Biochemist: The target is a VRR-NUC domain-containing protein: MKPEELLQKRVSNLMLDDYPTIPFRVDLIDNLNNSAMGKKVKELHGKWNRGYPDFMICCCRGEFGGLYLELKATEKVPNTEHTRTQAQYHAVLRNNGYKVMFVCGYKEAKKAIKKYMKLKKN

The starting minibinder is: MRSKEEMLRELKELLKEYEEAEKELGSEAAAYYRAMLEILIEYPEVFTKEELEKIKEEHKRKLPDPKYRRLREIFEEAIKVFKEILQ

Predicted starting complex, target first:
């Protein structure tokens, strides 16, 4: 299992174990690269195909409509074109009322989720 | 020679000025670049000097109207500071 897939699984298990009533979504588009399904997904999303965050926590807290996490299995956010494409998508999501963050590793992801879930319910 | 901490403080002040000016104008394009400034402050080393220059030129193209002149001035100053951080 690739390091990012393992990280996604750990964060998914955190949600299932600690927040069992909170829905979440995981984007697995990278697993579909070079497939017929991957091409179809790309066609449906158009310009929004690239840069969508890995993990979405589907509940409102504080001023935010949800939490998006860009999960990185590295020690630091990579200085790459892919990361910059993600940052552009993040800017749009922030303007649409979401909290959006890069998080490196499970410890950072867990901290971010716990902090978000402590924000005021509406 | 300014420290990185001083430069980040200046960037946060420029972001606040941008936010105030952008809210008065109500432009979706300006709001996008306000959010980009937030991201640049949070992750300054993710971008290269070349990409920062492209973002500056894109801002000028997307917000050319004279009413956005202050936004362009603030954004250009912010990009200058980011480039110094990357030196």
């Amino acid at each position: 299992m690739k390091p990012e897939e393992l990280l996604q699984k750990r964060v998914s298990n955190l949600m299932l174990d600690d927040y069992p009533t909170i829905p979440f979504r995981v984007d697995l588009i990278d697993n579909l690269n070079n497939s017929a399904m991957g091409k179809k997904v790309k066609e449906l999303h158009g310009k929004w195909n690239r840069g969508y965050p890995d993990f979405m926590i589907c509940c409102c807290r504080g001023e935010f409509g949800g939490l998006y996490l860009e999960l990185k299995a590295t020690e630091k956010v990579p200085n790459t074109e892919h990361t910059r494409t993600q940052a552009q998508y993040h800017a749009v999501l922030r303007n649409n009322g979401y909290k959006v963050m890069f998080v490196c590793g499970y410890k950072e992801a867990k901290k971010a989720i716990k902090k978000y879930m402590k924000l005021k319910k509406n | 020679m300014r420290s990185k901490e001083e430069m980040l403080r200046e960037l946060k002040e420029l972001l606040k000025e941008y936010e105030e000016a952008e809210k008065e104008l109500g432009s979706e394009a300006a709001a996008y670049y306000r959010a980009m400034l937030e991201i640049l402050i949070e992750y300054p080393e993710v971008f290269t000097k070349e990409e920062l220059e492209k973002i500056k030129e894109e801002h000028k193209r997307k917000l050319p109207d004279p009413k956005y002149r202050r936004l362009r001035e603030i954004f250009e100053e912010a990009i200058k500071v980011f480039k110094e951080i990357l030196q």

Structural biologist: All structures here are modelled, and the effects on binding are computed estimates that no experiment has tested.

Biochemist: Is binding worse or better with the binder mutations Ala31 to Val, Ile39 to Leu, Glu42 to Met and Val46 to Asp?

Structural biologist: Far worse, by prediction, with no reliable bound arrangement. Methionine cannot keep Glu42's salt bridge to target Arg94, and aspartate puts charge where Val46 meets target Val77 and Thr83. Either could hurt, but their effects aren't separated.

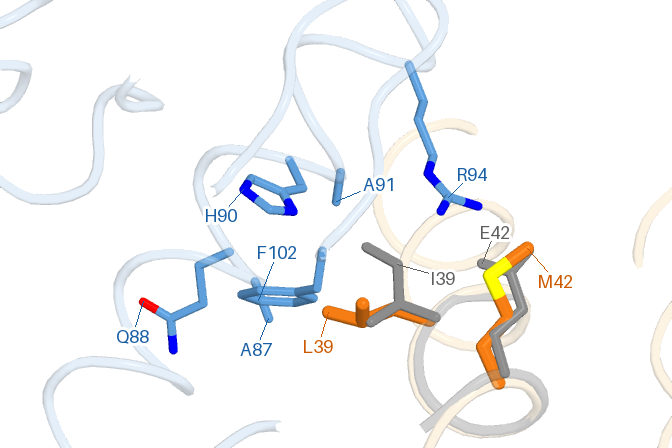
Ile39 to Leu and Glu42 to Met overlaid on the earlier pose near target Ala91 and Arg94, with old side chains gray, new ones orange and target residues blue. Here and below, any dashes link polar atoms that lie close in one sampled model; the discussion ignores those that don't recur across predictions.

Biochemist: If Arg34 goes to Thr, Glu38 to Trp, Ile39 to Trp and Tyr43 to Phe, does binding suffer?

Structural biologist: Yes, predicted binding suffers badly, and the binder's placement becomes uncertain. Originally, Arg34 hydrogen-bonds to target Asn95, Glu38 pairs with target Arg94, and Tyr43 bonds to target Phe102's backbone. The variant replaces all those polar groups while adding bulk.

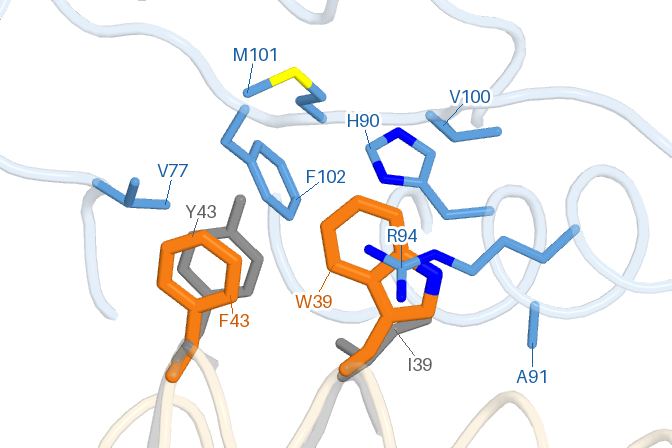
Ile39 to Trp and Tyr43 to Phe overlaid on the earlier pose near target His90 and Phe102.

Biochemist: What does Ile39 to Trp alone do to affinity?

Structural biologist: It sharply lowers predicted affinity. Ile39, on the binder's second helix, nestles among target Ala87, His90, Ala91 and Arg94. Tryptophan gives no convincing complex, probably because its rings are too large for that space.

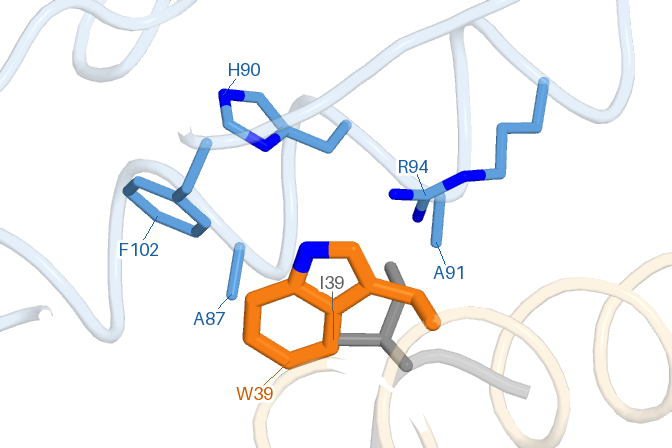
Ile39 to Trp among target Ala87, His90, Ala91 and Arg94.

Biochemist: Glu51 to Gln would impair recognition of the target. True?

Structural biologist: Not true; predicted recognition stays about steady. This third-helix position still rests against target Arg84, and the neutral amide adds a hydrogen bond to target Glu81. That brings no clear benefit, so Glu51 stays.

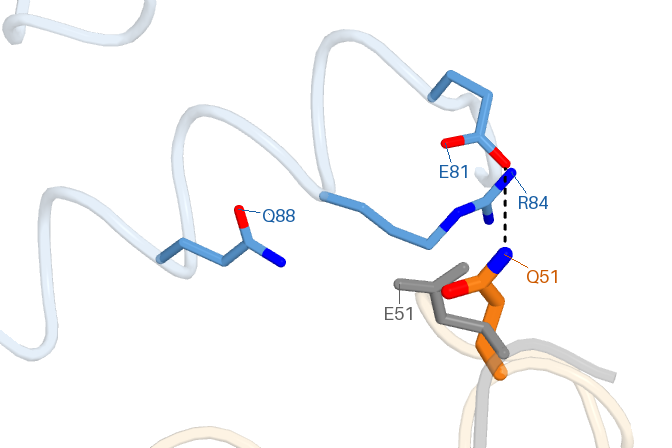
Glu51 to Gln beside target Glu81 and Arg84.

Biochemist: Suppose I order the Met36 to Lys variant. Should it bind better or worse than the best design so far?

Structural biologist: Worse; predicted binding drops steeply, with no dependable docking. Met36, on the second helix, lies against target Ala91, whose methyl group offers nothing to offset lysine's charge, a likely reason.

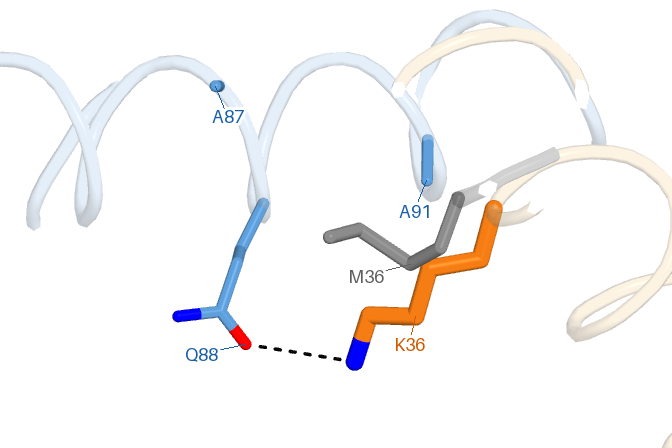
Met36 to Lys near target Gln88 and Ala91.

Biochemist: Is binding worse or better with Ile39 to Gln?

Structural biologist: Much worse in the prediction, which cannot place the binder with confidence. Glutamine is far smaller than tryptophan, so bulk seems not to be the only issue. The patch around target Ala87 and Ala91 probably needs a nonpolar partner.

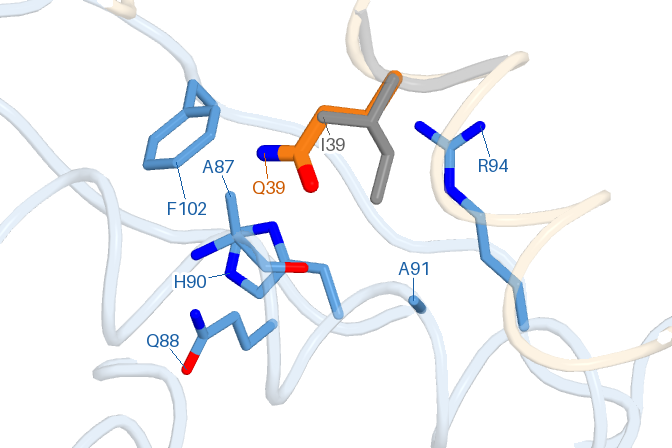
Ile39 to Gln overlaid on the earlier pose near target Ala87, His90 and Ala91.

Biochemist: Would binding suffer with Tyr32 to Thr, Glu38 to Ile, Ile39 to Met and Phe47 to Glu?

Structural biologist: Yes, it is predicted to suffer greatly, and no trustworthy complex emerges. Tyr32's ring covers target Ala91 and Val92, and Phe47's leans on target Arg84. Removing both, along with Glu38's charge and Ile39's branched shape, leaves several possible causes.

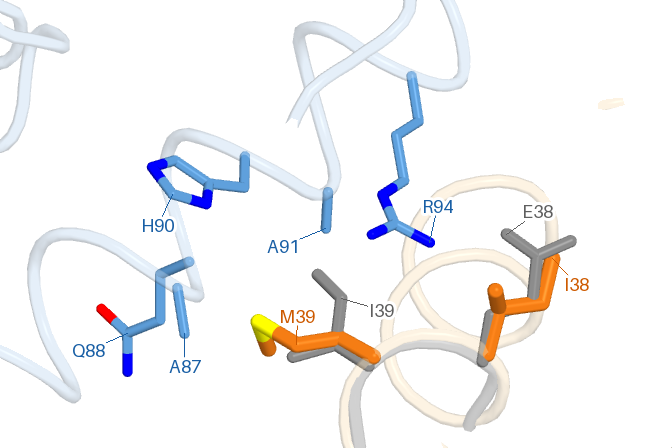
Ile39 to Met and Glu38 to Ile overlaid on the earlier pose near target Ala91 and Arg94.

Biochemist: What do Arg34 to Glu, Ala35 to Phe, Glu38 to Val and Glu51 to Lys do to affinity?

Structural biologist: They greatly lower computed affinity, leaving the binding geometry unresolved. Little Ala35 sits against target Ala91, so phenylalanine may force the helices apart. Giving up the original bonds to target Asn95 and Arg94 could also contribute.

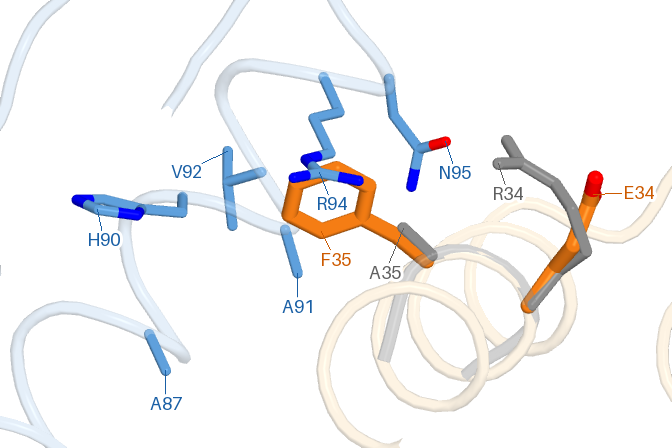
Ala35 to Phe and Arg34 to Glu overlaid on the earlier pose near target Ala91 and Asn95.

Biochemist: Val46 to Ile would impair recognition. True?

Structural biologist: Not true; recognition is predicted to improve. This binder loop residue keeps its contacts with target Val77 and Thr83 and its backbone hydrogen bond with Arg84. One carbon larger, it also reaches target Phe102, probably filling the hydrophobic patch better. This becomes the best design so far.

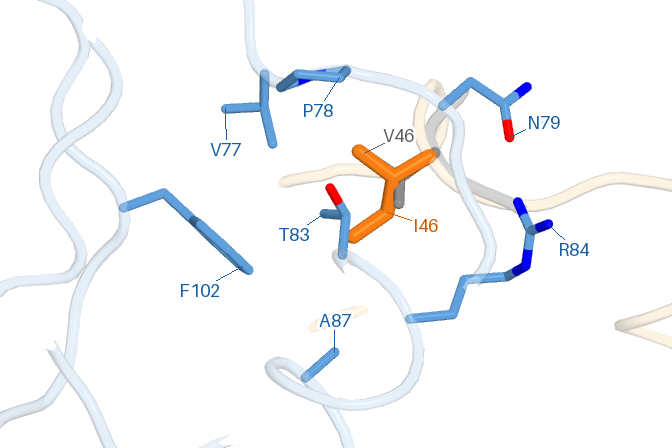
Val46 to Ile near target Val77, Thr83 and Phe102.

Biochemist: If I order Glu38 to Asp on that background, should I expect better or worse binding?

Structural biologist: Worse; modelled binding drops. Aspartate keeps the charge but is one carbon shorter, and the salt bridge to target Arg94 dwindles to a glancing contact. Reach appears to matter here.

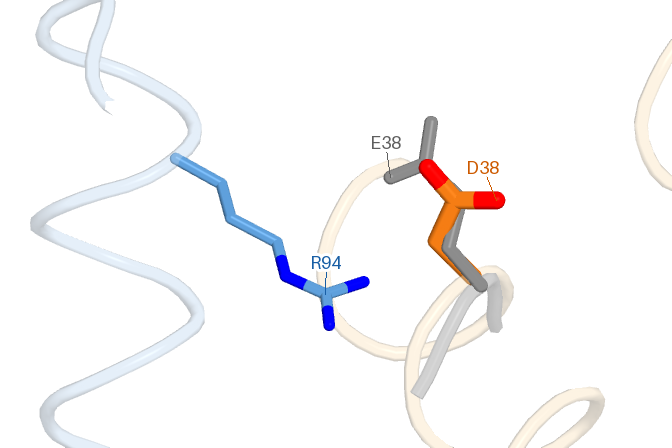
Glu38 to Asp beside target Arg94.

Biochemist: Is binding worse or better with Ala31 to Arg, Tyr32 to Phe, Tyr43 to Gln and Ile79 to Val?

Structural biologist: Worse, as computed. Binder positions 31 and 32 keep their contacts, and 79 has no stable one. Gln43 still touches target Val77 but loses both packing and hydrogen bonding with target Phe102, which Ile46 also leaves. Those losses may outweigh new contacts from Met36 to target Gln88 and Glu45 to target Lys76.

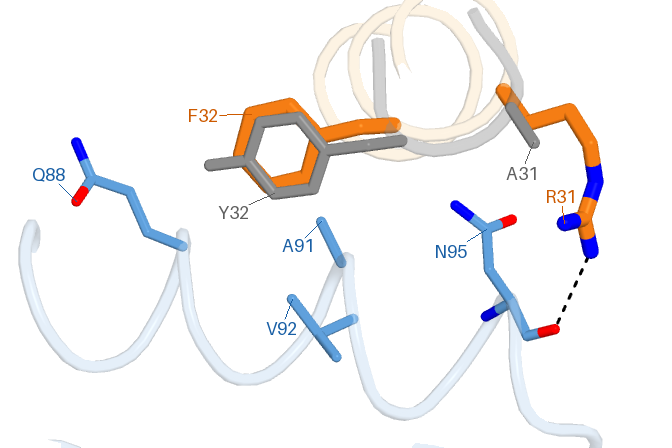
Tyr32 to Phe and Ala31 to Arg near target Ala91, Val92 and Asn95.

Biochemist: Would binding suffer with Tyr32 to Trp, Glu38 to Met, Ile39 to Met and Glu51 to Arg?

Structural biologist: Yes, heavily, in a prediction that settles on no clear bound position. Arginine might relieve the repulsion between Glu51 and target Glu81, but Glu38's salt bridge is gone and sensitive Ile39 is altered. No single mutation can be blamed.

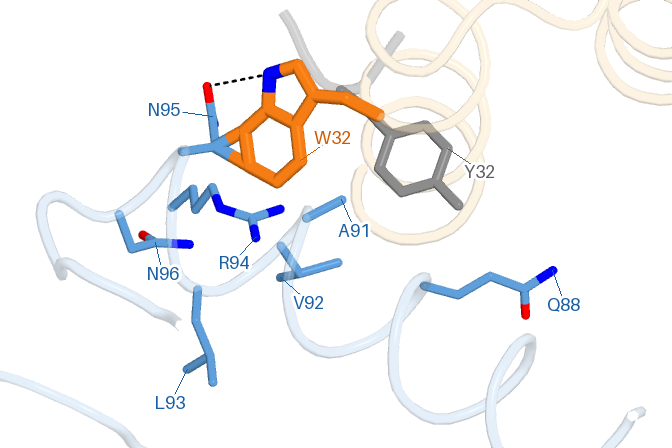
Tyr32 to Trp near target Ala91 and Val92.

Biochemist: What does Ala31 to Gly do to affinity?

Structural biologist: It raises predicted affinity. Position 31 gives up its backbone hydrogen bond with target Asn95, but binder Glu28 gains one, and Ala35 now meets target Arg94. Removing the methyl may let the second helix settle closer. Gly31 is carried forward with Ile46.

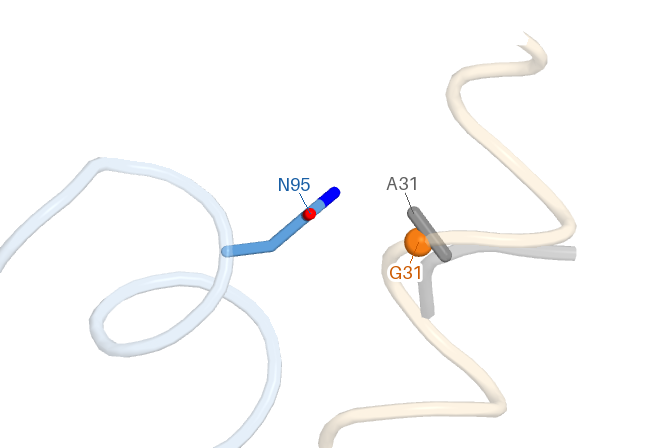
Ala31 to Gly beside target Asn95.

Biochemist: Gly31 to Ser, Arg34 to Lys, Ile46 to Val and Phe82 to Leu would impair recognition. True?

Structural biologist: True, predicted recognition is severely impaired. Ser31 hydrogen-bonds to target Asn95, but binder positions 28 and 34 stop doing so, Ala35 leaves target Arg94, and Val46 falls short of target Phe102. Undoing both earlier gains probably contributes, while Leu82, off the interface, could affect the binder's fold.

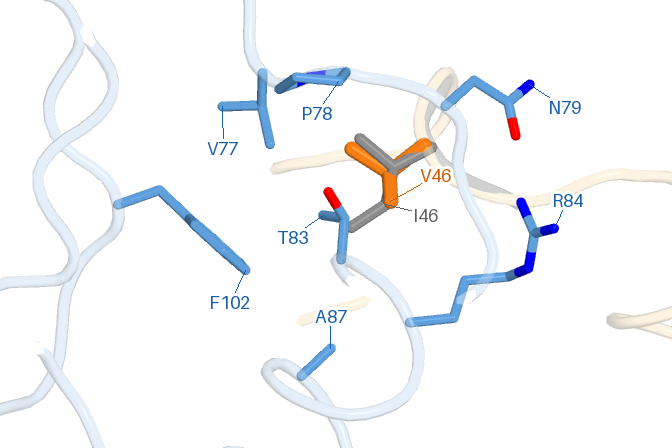
Ile46 to Val near target Val77, Thr83 and Phe102.

Biochemist: Before I order Glu28 to Arg, should it bind better or worse than the best design so far?

Structural biologist: Neither; predicted binding is about the same. Arginine keeps the backbone hydrogen bond with target Asn95 and adds a bond to target Asn96, perhaps worth little in competition with water. The variant isn't kept.

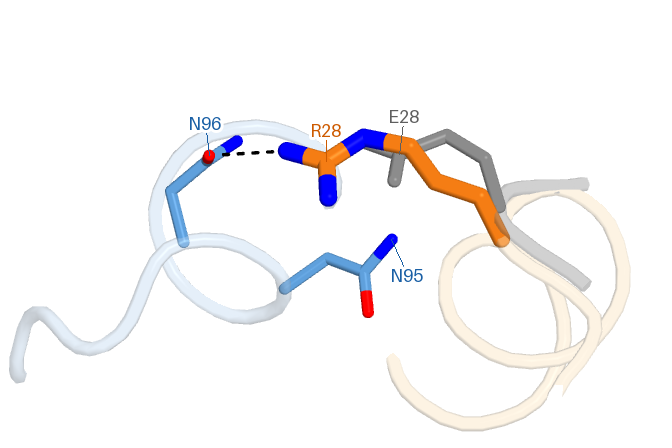
Glu28 to Arg beside target Asn95 and Asn96.

Biochemist: Is binding worse or better with Leu25 to Ile?

Structural biologist: Neither; it is computed to be essentially unchanged. These similar side chains occupy a binder loop without lasting target contact, and Leu25 stays.

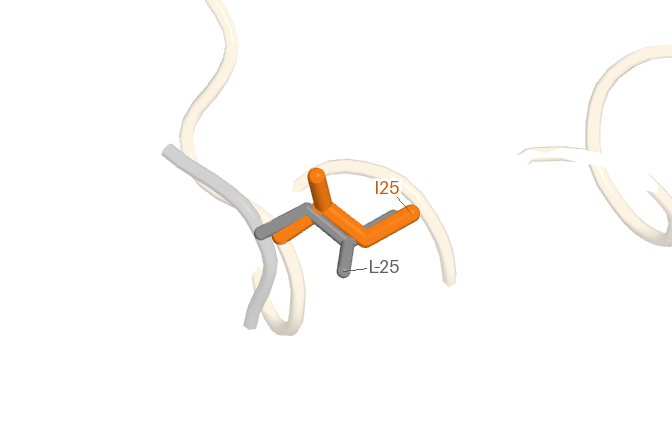
Leu25 to Ile, with no target residue close enough to draw.

Biochemist: Would binding suffer with Glu28 to Pro, Arg34 to Lys, Ala35 to Ser and Ile85 to Ala?

Structural biologist: Yes, it is expected to suffer. Pro28 retains the backbone bond with target Asn95, but Lys34 loses arginine's bond to it. Ser35 still meets target Ala91 and Arg94, though its hydroxyl may suit them less. Binder position 85 lies off the interface, and the cause isn't isolated.

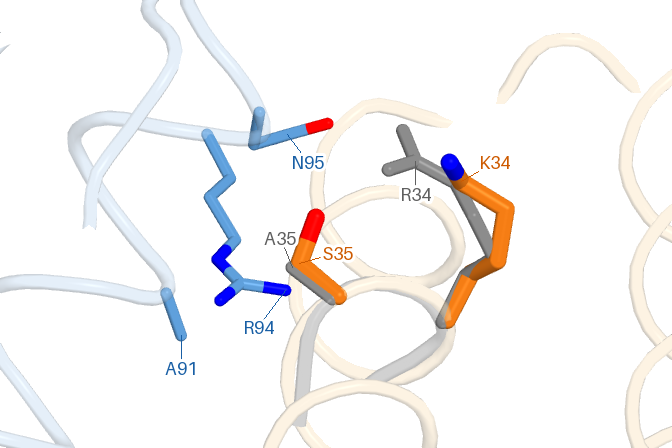
Ala35 to Ser and Arg34 to Lys near target Ala91, Arg94 and Asn95.

Biochemist: What do Glu22 to Asn, Glu28 to Arg, Phe47 to Trp and Glu51 to Pro do to affinity?

Structural biologist: They raise predicted affinity, and all are kept. Trp47's larger ring spans target Ala87 as well as Arg84. Pro51 still touches Arg84 but removes a negative charge near target Glu81. Arg28 bonds to target Asn96, which made little difference alone, and Asn22 has no consistent contact. Elsewhere, Met36 gains target Gln88, while Arg34 lets go of target Asn95 and Ile46 of target Phe102. The credit belongs to the combination.

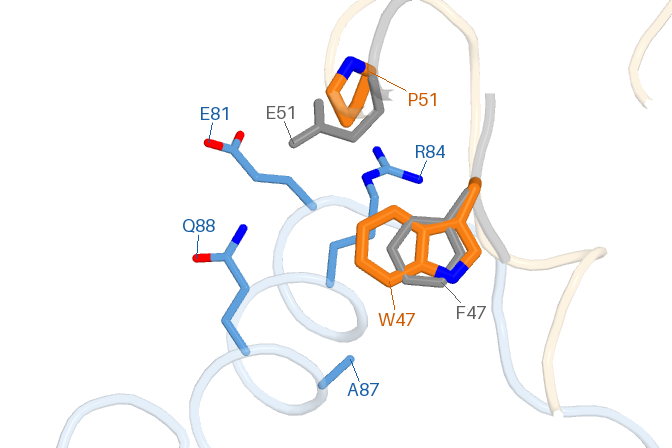
Phe47 to Trp and Glu51 to Pro near target Glu81, Arg84 and Ala87.

Biochemist: Which design is best overall?

Structural biologist: That one, with Asn22, Arg28, Gly31, Ile46, Trp47 and Pro51. It is predicted to bind far better than the start, with a confidently modelled interface: MRSKEEMLRELKELLKEYEEANKELGSRAAGYYRAMLEILIEYPEIWTKEPLEKIKEEHKRKLPDPKYRRLREIFEEAIKVFKEILQ

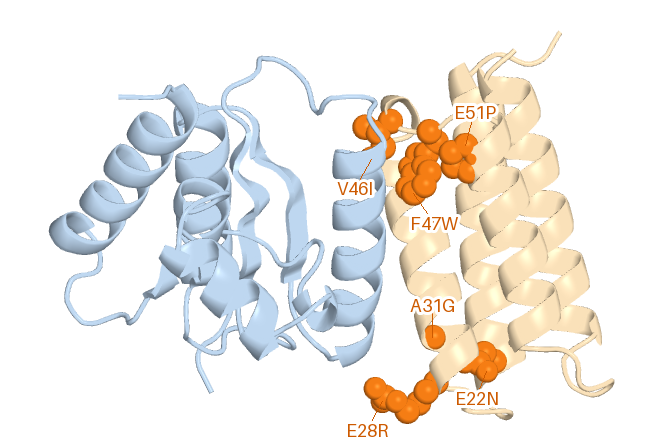
The final complex, with the target pale blue, the binder pale orange and side chains that differ from the start as orange spheres.

Biochemist: What does this target want from a binder?

Structural biologist: The predictions favor a closely fitting nonpolar face against the target helix around Ala91: branched Ile39, uncharged Met36, small Ala35 and aromatic Tyr32, though the last two are never changed alone. Alongside, Glu38 and Glu42 offer acids long enough to reach target Arg94, and tiny Gly31 suits the approach to target Asn95.

In the binder's loop, they favor Tyr43 against target Phe102, hydrophobic Ile46 against target Val77 and Thr83, and probably a large aromatic at 47 over target Arg84. They argue against a bulky or polar residue at 39, lysine at 36 and a shortened acid at 38, and against expecting an extra hydrogen bond at the rim to help by itself.